# Reading an Antibody Interface Through Its Changes

The target is the molybdopterin synthase sulfur carrier subunit from an unclassified Candidatus Bathyarchaeota, possibly shown as a single domain.

Target sequence: MSARALPVLVSKSLHVSVRFFTTLREVTGKKEETLEFPKGKTVTVDRVLKRLTQRYGREFVEYVYDGKTGEVKGFIQFLVNGRSTSSLKGLATRLADGDVLAIIPPVGGG

Starting antibody Fv, heavy (H:) and light (L:) chains, each numbered sequentially: VH: QVQLQQPGAELVKPGASVKLSCKASGYDIIFDQMHWVKQRPGRGLEWIGRIEPQDDEVKYNEKFKSKATLTVDKPSSTAYMQLSSLTSEDSAVYYCAREVEGDDGDEFYWGQGTTVTVSS VL: QAVVTQESALTTSPGETVTLTCRSSTGAITYIKTANWVQEKPDHLFTGLIGGTSNRIPGVPARFSGSLIGNKAALTITGAQTEDEAIYFCALNDYYGLVFGGGTKLTVL

Predicted starting complex, target first:
């Protein structure tokens, strides 16, 4: 039985793995975590970010969002299964069960 | 319609503790943030805290950190708030409120409240 | 520590459009600092109306809408009805928790 083959025990859930890099590892204290969402609900990158702001609070918000506009800072890159969301639908990019969202601050590449 | 069931009233003595329940029906509590709110006559609403059942993380209003303890029993879909060392200032109506992600944004669903009366 | 300010009372008539406002002392209501509207009727009956500043909660009558007007959140009742007489609270949902306004008593005469 594979890990994916336990649908009865977790069949109500959509799982998204979030990977943190650089300063965000310090802010969250983690390299990765899995978030659960109700199956059948649309889950987007911005919905994942909302969940993370509720969990990690001010430190996460101040790093990721512009405090005056409330918009995500333009230099933060988001990858869904290795693909940049800038080539998809940005923060409105939908996530499927088992998807991996990487949140990547800039690394000297401005 | 989602329902949050709370007992109607609790009569308790000063110095005691009380554990208030909020039973969710019609959905799985693990996908929600469960908030607790205090209402005193003429004093408006005060946020006490919230619990995230997925990982049992609790955030408290600093004012209530030493007064309230939030827990959840996932199998019964029941959230609890324990209030300790009760005084007359704790006499109030206490609500649970469910925050859930809807299709177009957040949705809040409220319990009917439990009236706590602290009386000697 | 945010202070959320609402009108203390408003009066309207059946069929009229009325707008209630909600302002935060700590800045503009934004994508991450959203306003939520809840209606309180007698016997402590609380009903969520609007979440995420503009999302009408399922089952709420279409006459209720939420929006931003400048730096304020707004609850608009288009075609007020007598049963809309109630107290309306705004709750600011910031990145830590909820902050409630003092509530607006809406009278429908």
């Amino acid at each position: 039985m594979s890990a994916r083959a336990l649908p009865v025990l977790v069949s109500k859930s959509l799982h998204v793995s979030v990977r943190f890099f650089t300063t965000l590892r310090e802010v969250t204290g983690k390299k990765e975590e899995t978030l659960e969402f109700p199956k059948g609900k649309t889950v987007t990158v911005d919905r994942v970010l909302k969940r993370l702001t509720q969990r990690y609070g001010r430190e996460f918000v101040e790093y990721v969002y512009d405090g005056k506009t409330g918009e995500v800072k333009g230099f933060i890159q988001f990858l869904v299964n290795g693909r940049s969301t800038s080539s998809l639908k940005g923060l409105a990019t939908r996530l499927a069960d088992g998807d991996v969202l990487a949140i990547i601050p800039p690394v000297g590449g401005g | 319609q989602v329902q949050l069931q709370q007992p109607g009233a609790e009569l308790v003595k000063p110095g005691a503790s009380v554990k208030l329940s909020c039973k969710a029906s019609g959905y799985d509590i693990i996908f929600d943030q469960m908030h607790w709110v205090k209402q005193r006559p003429g004093r408006g609403l005060e946020w006490i805290g919230r619990i995230e059942p997925q990982d049992d993380e609790v955030k408290y209003n600093e004012k209530f950190k030493s007064k309230a303890t939030l827990t959840v029993d996932k199998p019964s879909s029941t959230a609890y708030m324990q209030l300790s060392s009760l005084t007359s200032e704790d006499s109030a109506v206490y609500y649970c409120a469910r925050e859930v992600e809807g299709d177009d944004g957040d949705e809040f669903y409220w319990g009917q409240g439990t009236t706590v009366t602290v009386s000697s | 520590q945010a202070v959320v300010t609402q009108e203390s009372a408003l009066t309207t008539s059946p069929g009229e459009t009325v707008t209630l406002t909600c302002r935060s002392s700590t800045g503009a209501i934004t994508y991450i600092k959203t306003a939520n509207w809840v209606q309180e009727k007698p016997d402590h009956l609380f009903t969520g109306l609007i979440g995420g500043t503009s999302n009408r909660i399922p089952g709420v009558p279409a006459r209720f809408s939420g929006s931003l007007i400048g730096n304020k959140a707004a609850l608009t009742i288009t075609g007020a009805q007598t049963e809309d007489e109630a107290i309306y609270f705004c709750a600011l949902n910031d990145y830590y928790g909820l902050v409630f306004g003092g509530g607006t008593k809406l009278t429908v005469l």

Every structure and every verdict on binding below is computed; none was measured in a laboratory.

## Round 1: L:T30->E/L:Y31->H

Both positions sit in CDR-L1. In the starting design, L:T30 has no lasting contact with the target, while L:Y31 hydrogen-bonds to target D46 and packs against it.

According to the prediction, L:T30->E/L:Y31->H makes the binder no better or worse at holding the target, so the starting design stays the current lead. L:E30 only grazes target G70. L:H31 keeps the hydrogen bond to D46 but not the packing. Retaining that polar contact may be why little changes.

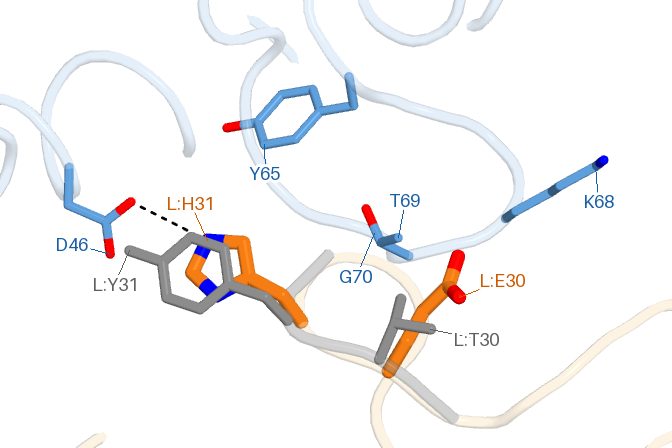
Close-up of L:T30->E and L:Y31->H, with old side chains gray, new ones orange and target residues D46, Y65, K68, T69 and G70 blue. In every panel, a dashed line is a polar contact in that particular model; a bond that most other predictions lack is treated as absent in the text.

## Round 2: H:F31->L/L:Y95->L

H:F31, in CDR-H1, packs against target K12, S13, E36, F37 and P38. L:Y95, in CDR-L3, packs against target G57, R58 and V61.

Following H:F31->L/L:Y95->L, the complex with the target is predicted to be less stable, and the current lead is unchanged. The model finds no reliable placement for either leucine. Each change removes an aromatic ring from a packed position, a likely source of the loss, but the pair cannot show which ring matters more.

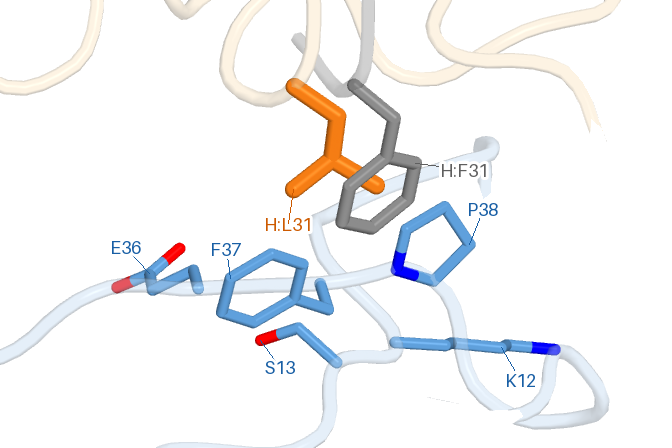
Close-up of H:F31->L beside target residues K12, S13, E36, F37 and P38.

## Round 3: H:D103->Y

H:D103 lies in CDR-H3, where it makes slight contact with target K41 and R47.

Introduced into the binder, H:D103->Y gives a predicted affinity that is compromised, so the aspartate stays. H:Y103 packs against target T42 instead. The change removes a negative charge from beside two positively charged residues, and the new packing probably does not make up for it.

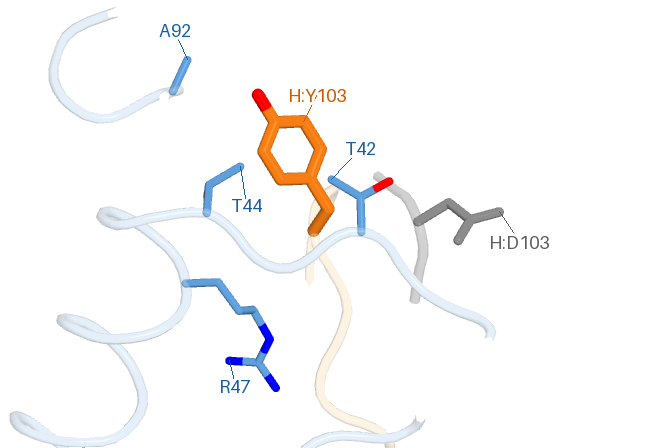
Close-up of H:D103->Y, the old binder laid onto the new pose, with target residues T42, T44, R47 and A92.

## Round 4: H:D55->W/L:Y95->V

H:D55, in CDR-H2, forms a salt bridge with target R55. L:Y95 again starts from its packing against G57, R58 and V61.

With the current lead as the baseline, H:D55->W/L:Y95->V is predicted to keep affinity at the same level, and neither change is carried forward. H:W55 packs against target L35, R51 and R55, while L:V95 packs against T53 and G57. Elsewhere, H:Q54 loses a hydrogen bond to the backbone of T34 and H:E99 loses one to target Q54, while the backbone of H:E101 gains one to K41 and L:Y96 packs against R58. The broad tryptophan surface may offset the lost salt bridge.

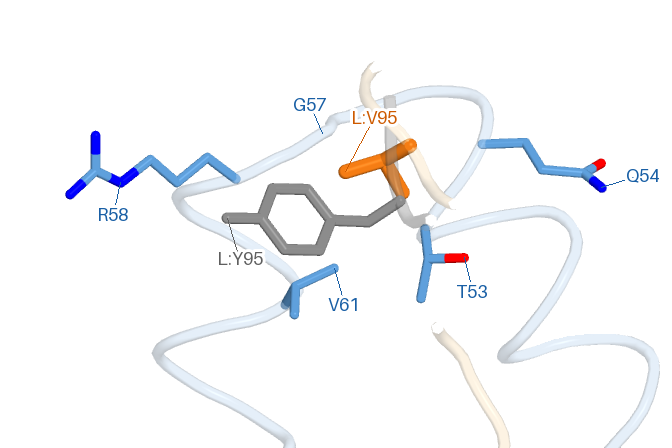
Close-up of L:Y95->V with target residues T53, Q54, G57, R58 and V61.

## Round 5: H:D28->L/H:I30->M/L:Y31->W

Two changes fall in CDR-H1, where H:D28 lies at the edge of contact with target K12 and H:I30 at the edge of contact with E36. The third replaces L:Y31, with its hydrogen bond to and packing against D46.

Binding is evaluated for H:D28->L/H:I30->M/L:Y31->W, which is predicted to hurt it; the current lead stands. None of the three new side chains settles into a trustworthy position. Losing the negative charge of H:D28 near a lysine may contribute, but the three effects cannot be separated.

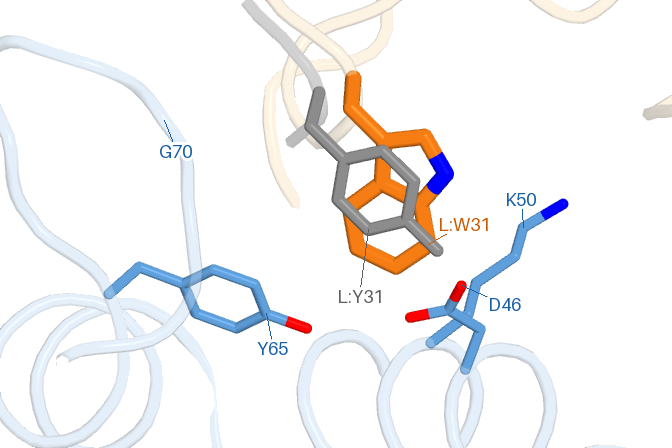
Close-up of L:Y31->W with target residues D46, K50, Y65 and G70.

## Round 6: H:Q33->N/L:T30->N

H:Q33, in CDR-H1, comes only just within reach of target Q54. L:T30 still has no steady partner.

According to the prediction, H:Q33->N/L:T30->N makes the binder better at holding the target, and both asparagines enter the current lead. H:N33 hydrogen-bonds to Q54, and L:N30 makes a light contact with G67. H:F31 no longer packs against E36. The new polar contact at Q54 plausibly helps, though the two changes share the credit.

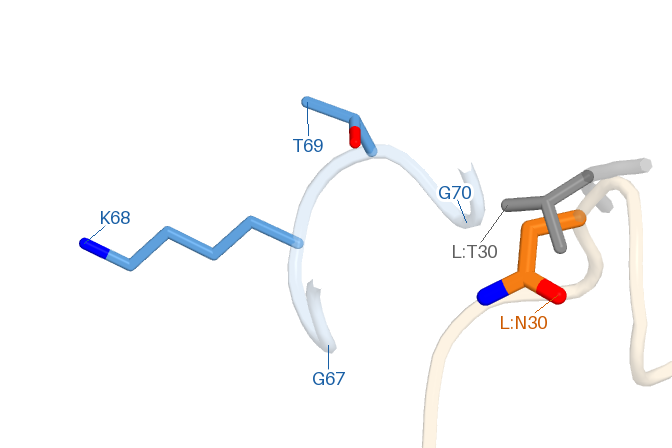
Close-up of L:T30->N with target residues G67, K68, T69 and G70.

## Round 7: H:D103->Y

This change returns on the new background, in which H:D103 forms a salt bridge with target R47.

Following H:D103->Y, the complex with the target is predicted to be less stable, and the current lead keeps its aspartate. H:Y103 packs against T42 and T44, but the salt bridge is gone. H:D55 also now lies close to target E33, which carries the same charge. As in round 3, packing by the tyrosine seems a poor exchange for a negative charge here.

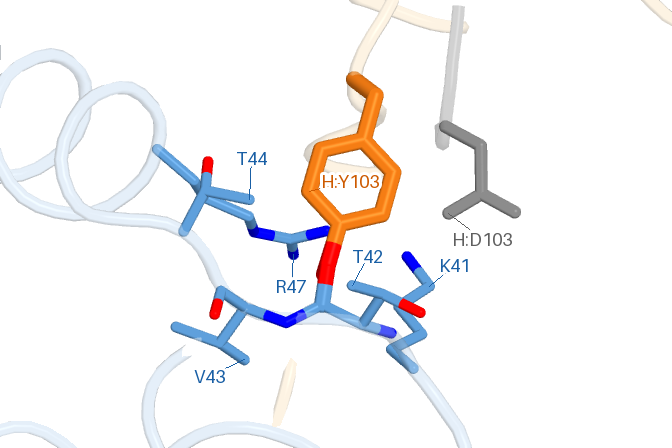
Close-up of H:D103->Y with target residues K41, T42, V43, T44 and R47.

## Round 8: H:I30->S/H:D103->P

H:I30 has only a marginal contact with target E36, while H:D103 holds its salt bridge with R47.

Introduced into the binder, H:I30->S/H:D103->P gives a predicted affinity that is compromised, so neither change is kept. H:S30 and H:P103 both lack steady target contacts, and H:F31 stops packing against K12. Proline cannot replace the charge of aspartate, which probably accounts for part of the loss.

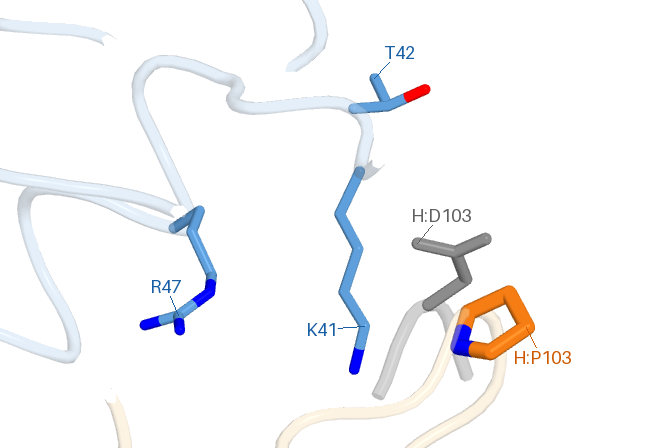
Close-up of H:D103->P with target residues K41, T42 and R47.

## Round 9: H:E57->I

H:E57, in CDR-H2, forms a salt bridge with target R55 in the current lead.

With that lead as the baseline, H:E57->I is predicted to raise affinity for the target, and the isoleucine is carried forward. H:I57 packs against R55 rather than pairing with its charge. H:F31 regains its packing against E36, while H:D103 loses its salt bridge with R47. Perhaps R55, which H:D55 can also pair with, gains more from a greasy neighbor than from another acid.

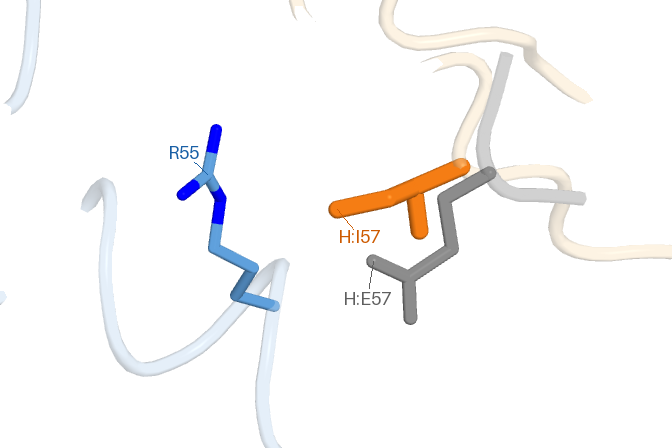
Close-up of H:E57->I beside target residue R55.

## Round 10: H:G102->E

H:G102 is in CDR-H3, and its backbone hydrogen-bonds to target R47.

Binding is evaluated for H:G102->E, which is predicted neither to help nor to hurt; the glycine remains in the current lead. H:E102 makes only faint contact with K41 and R47, and the backbone hydrogen bond is lost. A negative charge suits this basic patch in principle, but here it forms no firm pairing, which may explain the level result.

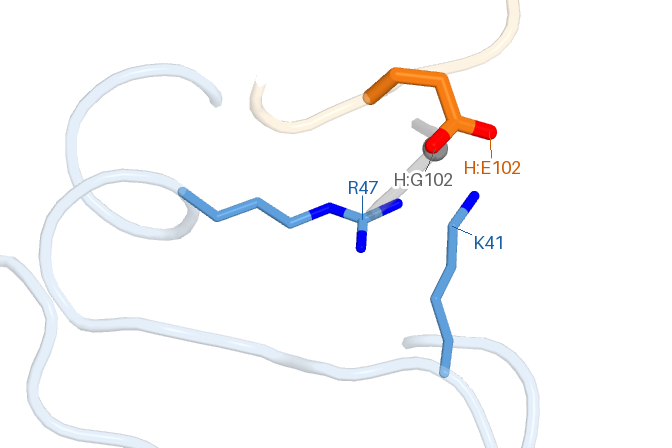
Close-up of H:G102->E with target residues K41 and R47.

## Round 11: H:F31->T/L:I32->R

H:F31 packs against target S13, E36, F37 and P38. L:I32, in CDR-L1, packs against Y65.

According to the prediction, H:F31->T/L:I32->R makes the binder much worse at holding the target, and the current lead is unchanged. Neither new side chain is placed with confidence. Threonine is smaller than phenylalanine and has no ring, so lost packing is a likely cause, but the share due to L:R32 is unknown.

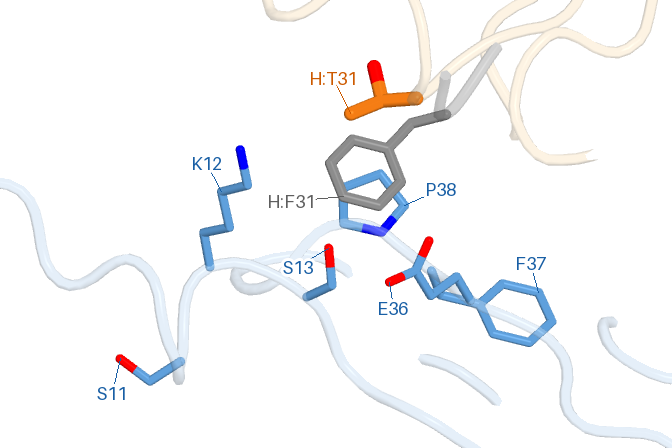
Close-up of H:F31->T with target residues S11, K12, S13, E36, F37 and P38.

## Round 12: H:D28->P/H:D103->A/L:Y95->S

In the current lead, H:D28 has no steady contact, H:D103 lightly meets target K41, and L:Y95 packs against G57 and V61.

Following H:D28->P/H:D103->A/L:Y95->S, the complex with the target is predicted to be less stable, and all three changes are dropped. H:P28 and H:A103 find no steady partners. L:S95 packs against T53 and G57, and L:Y31 gains packing against D46. Two acids and an aromatic ring disappear together, so the loss cannot be assigned to any one of them.

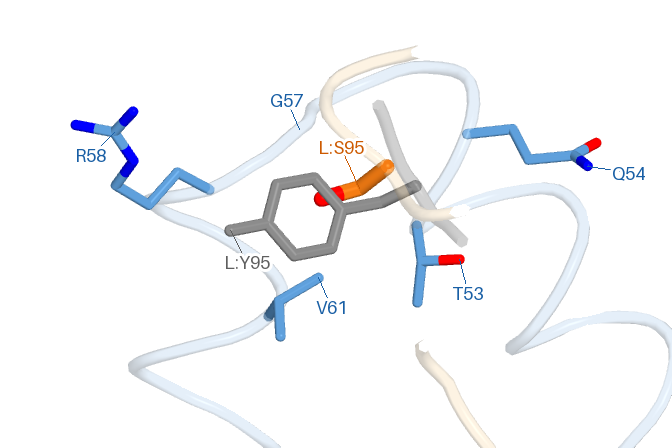
Close-up of L:Y95->S with target residues T53, Q54, G57, R58 and V61.

## Round 13: H:G102->E/H:D103->N

H:G102 again offers its backbone hydrogen bond to target R47, and its neighbor H:D103 has a slight contact with K41.

Introduced into the binder, H:G102->E/H:D103->N gives a predicted affinity that is improved, and both changes join the current lead. H:E102 now forms a salt bridge with K41, H:N103 hydrogen-bonds to the backbone of T42, and H:E101 packs against R51. Since H:G102->E alone made no difference in round 10, the gain seems to need H:N103, either by itself or in partnership with the glutamate.

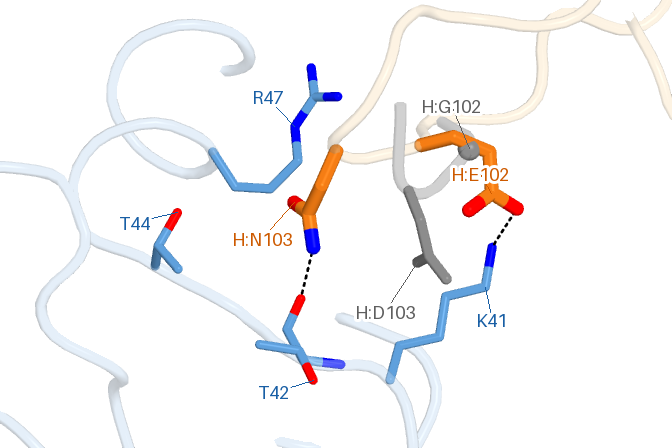
Close-up of H:G102->E and H:D103->N, the old binder laid onto the new pose, with target residues K41, T42, T44 and R47.

## Round 14: H:D55->L/L:I32->R

H:D55 holds a salt bridge with target R55, and L:I32 packs against V61, Y65 and G70.

With the current lead as the baseline, H:D55->L/L:I32->R is predicted to lower affinity for the target, so neither is adopted. H:L55 has little contact with R55. L:R32 keeps the packing of the isoleucine and adds a hydrogen bond to Y65, so its contacts do not explain the loss. The missing salt bridge is the likelier reason, though the pair leaves this open.

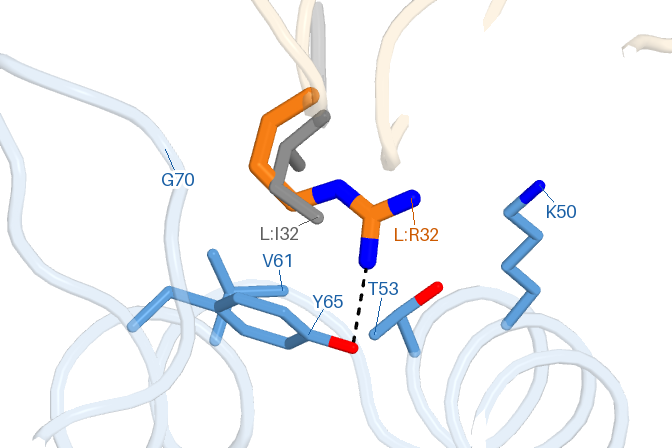
Close-up of L:I32->R with target residues K50, T53, V61, Y65 and G70.

## Round 15: H:I30->K/L:Y31->T

H:I30 remains at the fringe of target E36. L:Y31 hydrogen-bonds to D46 and packs against K50 and G70.

Binding is evaluated for H:I30->K/L:Y31->T, which is predicted to help it, and both changes are carried forward. H:K30 forms a salt bridge with E36 and a hydrogen bond to S13, while L:T31 hydrogen-bonds to the backbone of G70. H:D28 gains packing against V10 and a hydrogen bond to the backbone of S11, and H:S77 packs against V8. Placing a positive charge beside E36 is a likely contributor, but the changes were not tested apart.

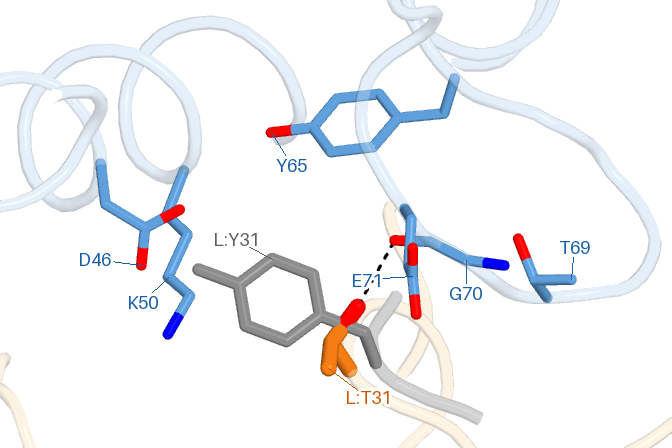
Close-up of L:Y31->T with target residues D46, K50, Y65, T69, G70 and E71.

## Round 16: H:E99->Q/L:N93->F/L:Y96->K

H:E99, in CDR-H3, hydrogen-bonds to target Q54. L:N93 and L:Y96, both in CDR-L3, have no steady contact.

According to the prediction, H:E99->Q/L:N93->F/L:Y96->K makes the binder better at holding the target, and all three enter the current lead. H:Q99 now hardly meets Q54, but L:F93 packs against it, and H:R50 both packs against it and hydrogen-bonds to it. L:N30 gains a hydrogen bond to the backbone of G67. L:K96 still touches nothing steadily. Three contacts are lost: H:D28 with V10, H:N33 with Q54, and H:K59 with the backbone of R55. The added phenylalanine surface may help, but the credit stays shared.

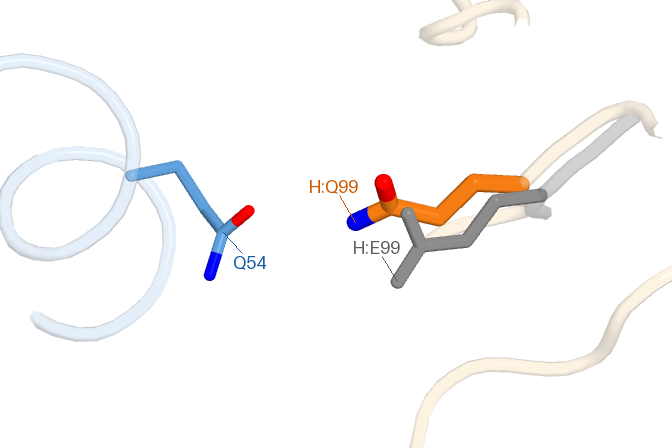
Close-up of H:E99->Q beside target residue Q54.

## The Resulting Design

The last lead is the best design overall, and its predicted affinity is far better than that of the starting antibody. It carries H:I30->K, H:Q33->N, H:E57->I, H:E99->Q, H:G102->E, H:D103->N, L:T30->N, L:Y31->T, L:N93->F and L:Y96->K.

Final sequence: VH: QVQLQQPGAELVKPGASVKLSCKASGYDIKFDNMHWVKQRPGRGLEWIGRIEPQDDIVKYNEKFKSKATLTVDKPSSTAYMQLSSLTSEDSAVYYCARQVEENDGDEFYWGQGTTVTVSS VL: QAVVTQESALTTSPGETVTLTCRSSTGAINTIKTANWVQEKPDHLFTGLIGGTSNRIPGVPARFSGSLIGNKAALTITGAQTEDEAIYFCALFDYKGLVFGGGTKLTVL

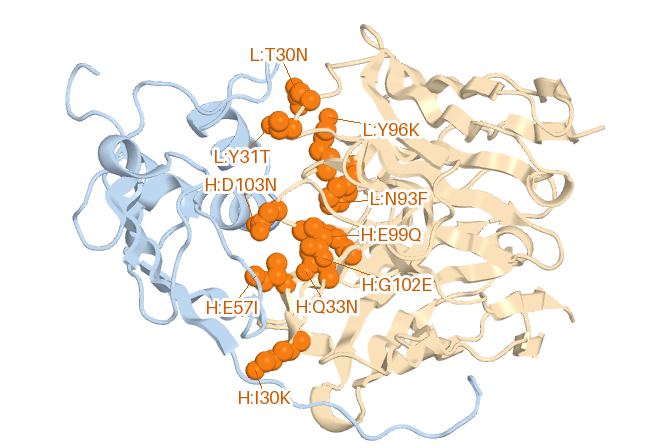
The whole final complex, with the target pale blue, the binder pale orange and the side chains that differ from the start shown as orange spheres.

## What This Target Wants from a Binder

The predictions favor an aromatic anchor at H:31, packed against S13, E36, F37 and P38. Leucine and threonine both appear in losing combinations there. Beside it, lysine at H:30 suits the acidic E36, while methionine and serine bring no gain in their combinations.

Much of the remaining surface is basic, and acids in the heavy chain answer it: H:E52 and H:D55 pair with R55, H:E101 with R51, H:E102 with K41, and H:D106 with R47. Not every acid is essential. Isoleucine at H:57 is favored on its own, and tryptophan at H:55 is tolerated alongside L:Y95->V.

At H:103, tyrosine loses twice on its own, and proline and alanine lose in combinations. Asparagine succeeds beside H:E102, so a polar side chain with an acid next to it looks best.

In the light chain, small polar residues at L:30 and L:31 suit the backbone of G67, K68 and G70. L:I32 is best left greasy, since arginine appears only in losing pairs. L:Y95 tolerates valine in one pair, but leucine and serine sit in losing combinations. L:F93 adds packing against Q54.

The predictions therefore advise against trimming the ring at H:31, stripping negative charge from the CDR-H3 tip without replacing it, or putting a positive charge at L:32. Where changes were made together, these remain leads to test one at a time.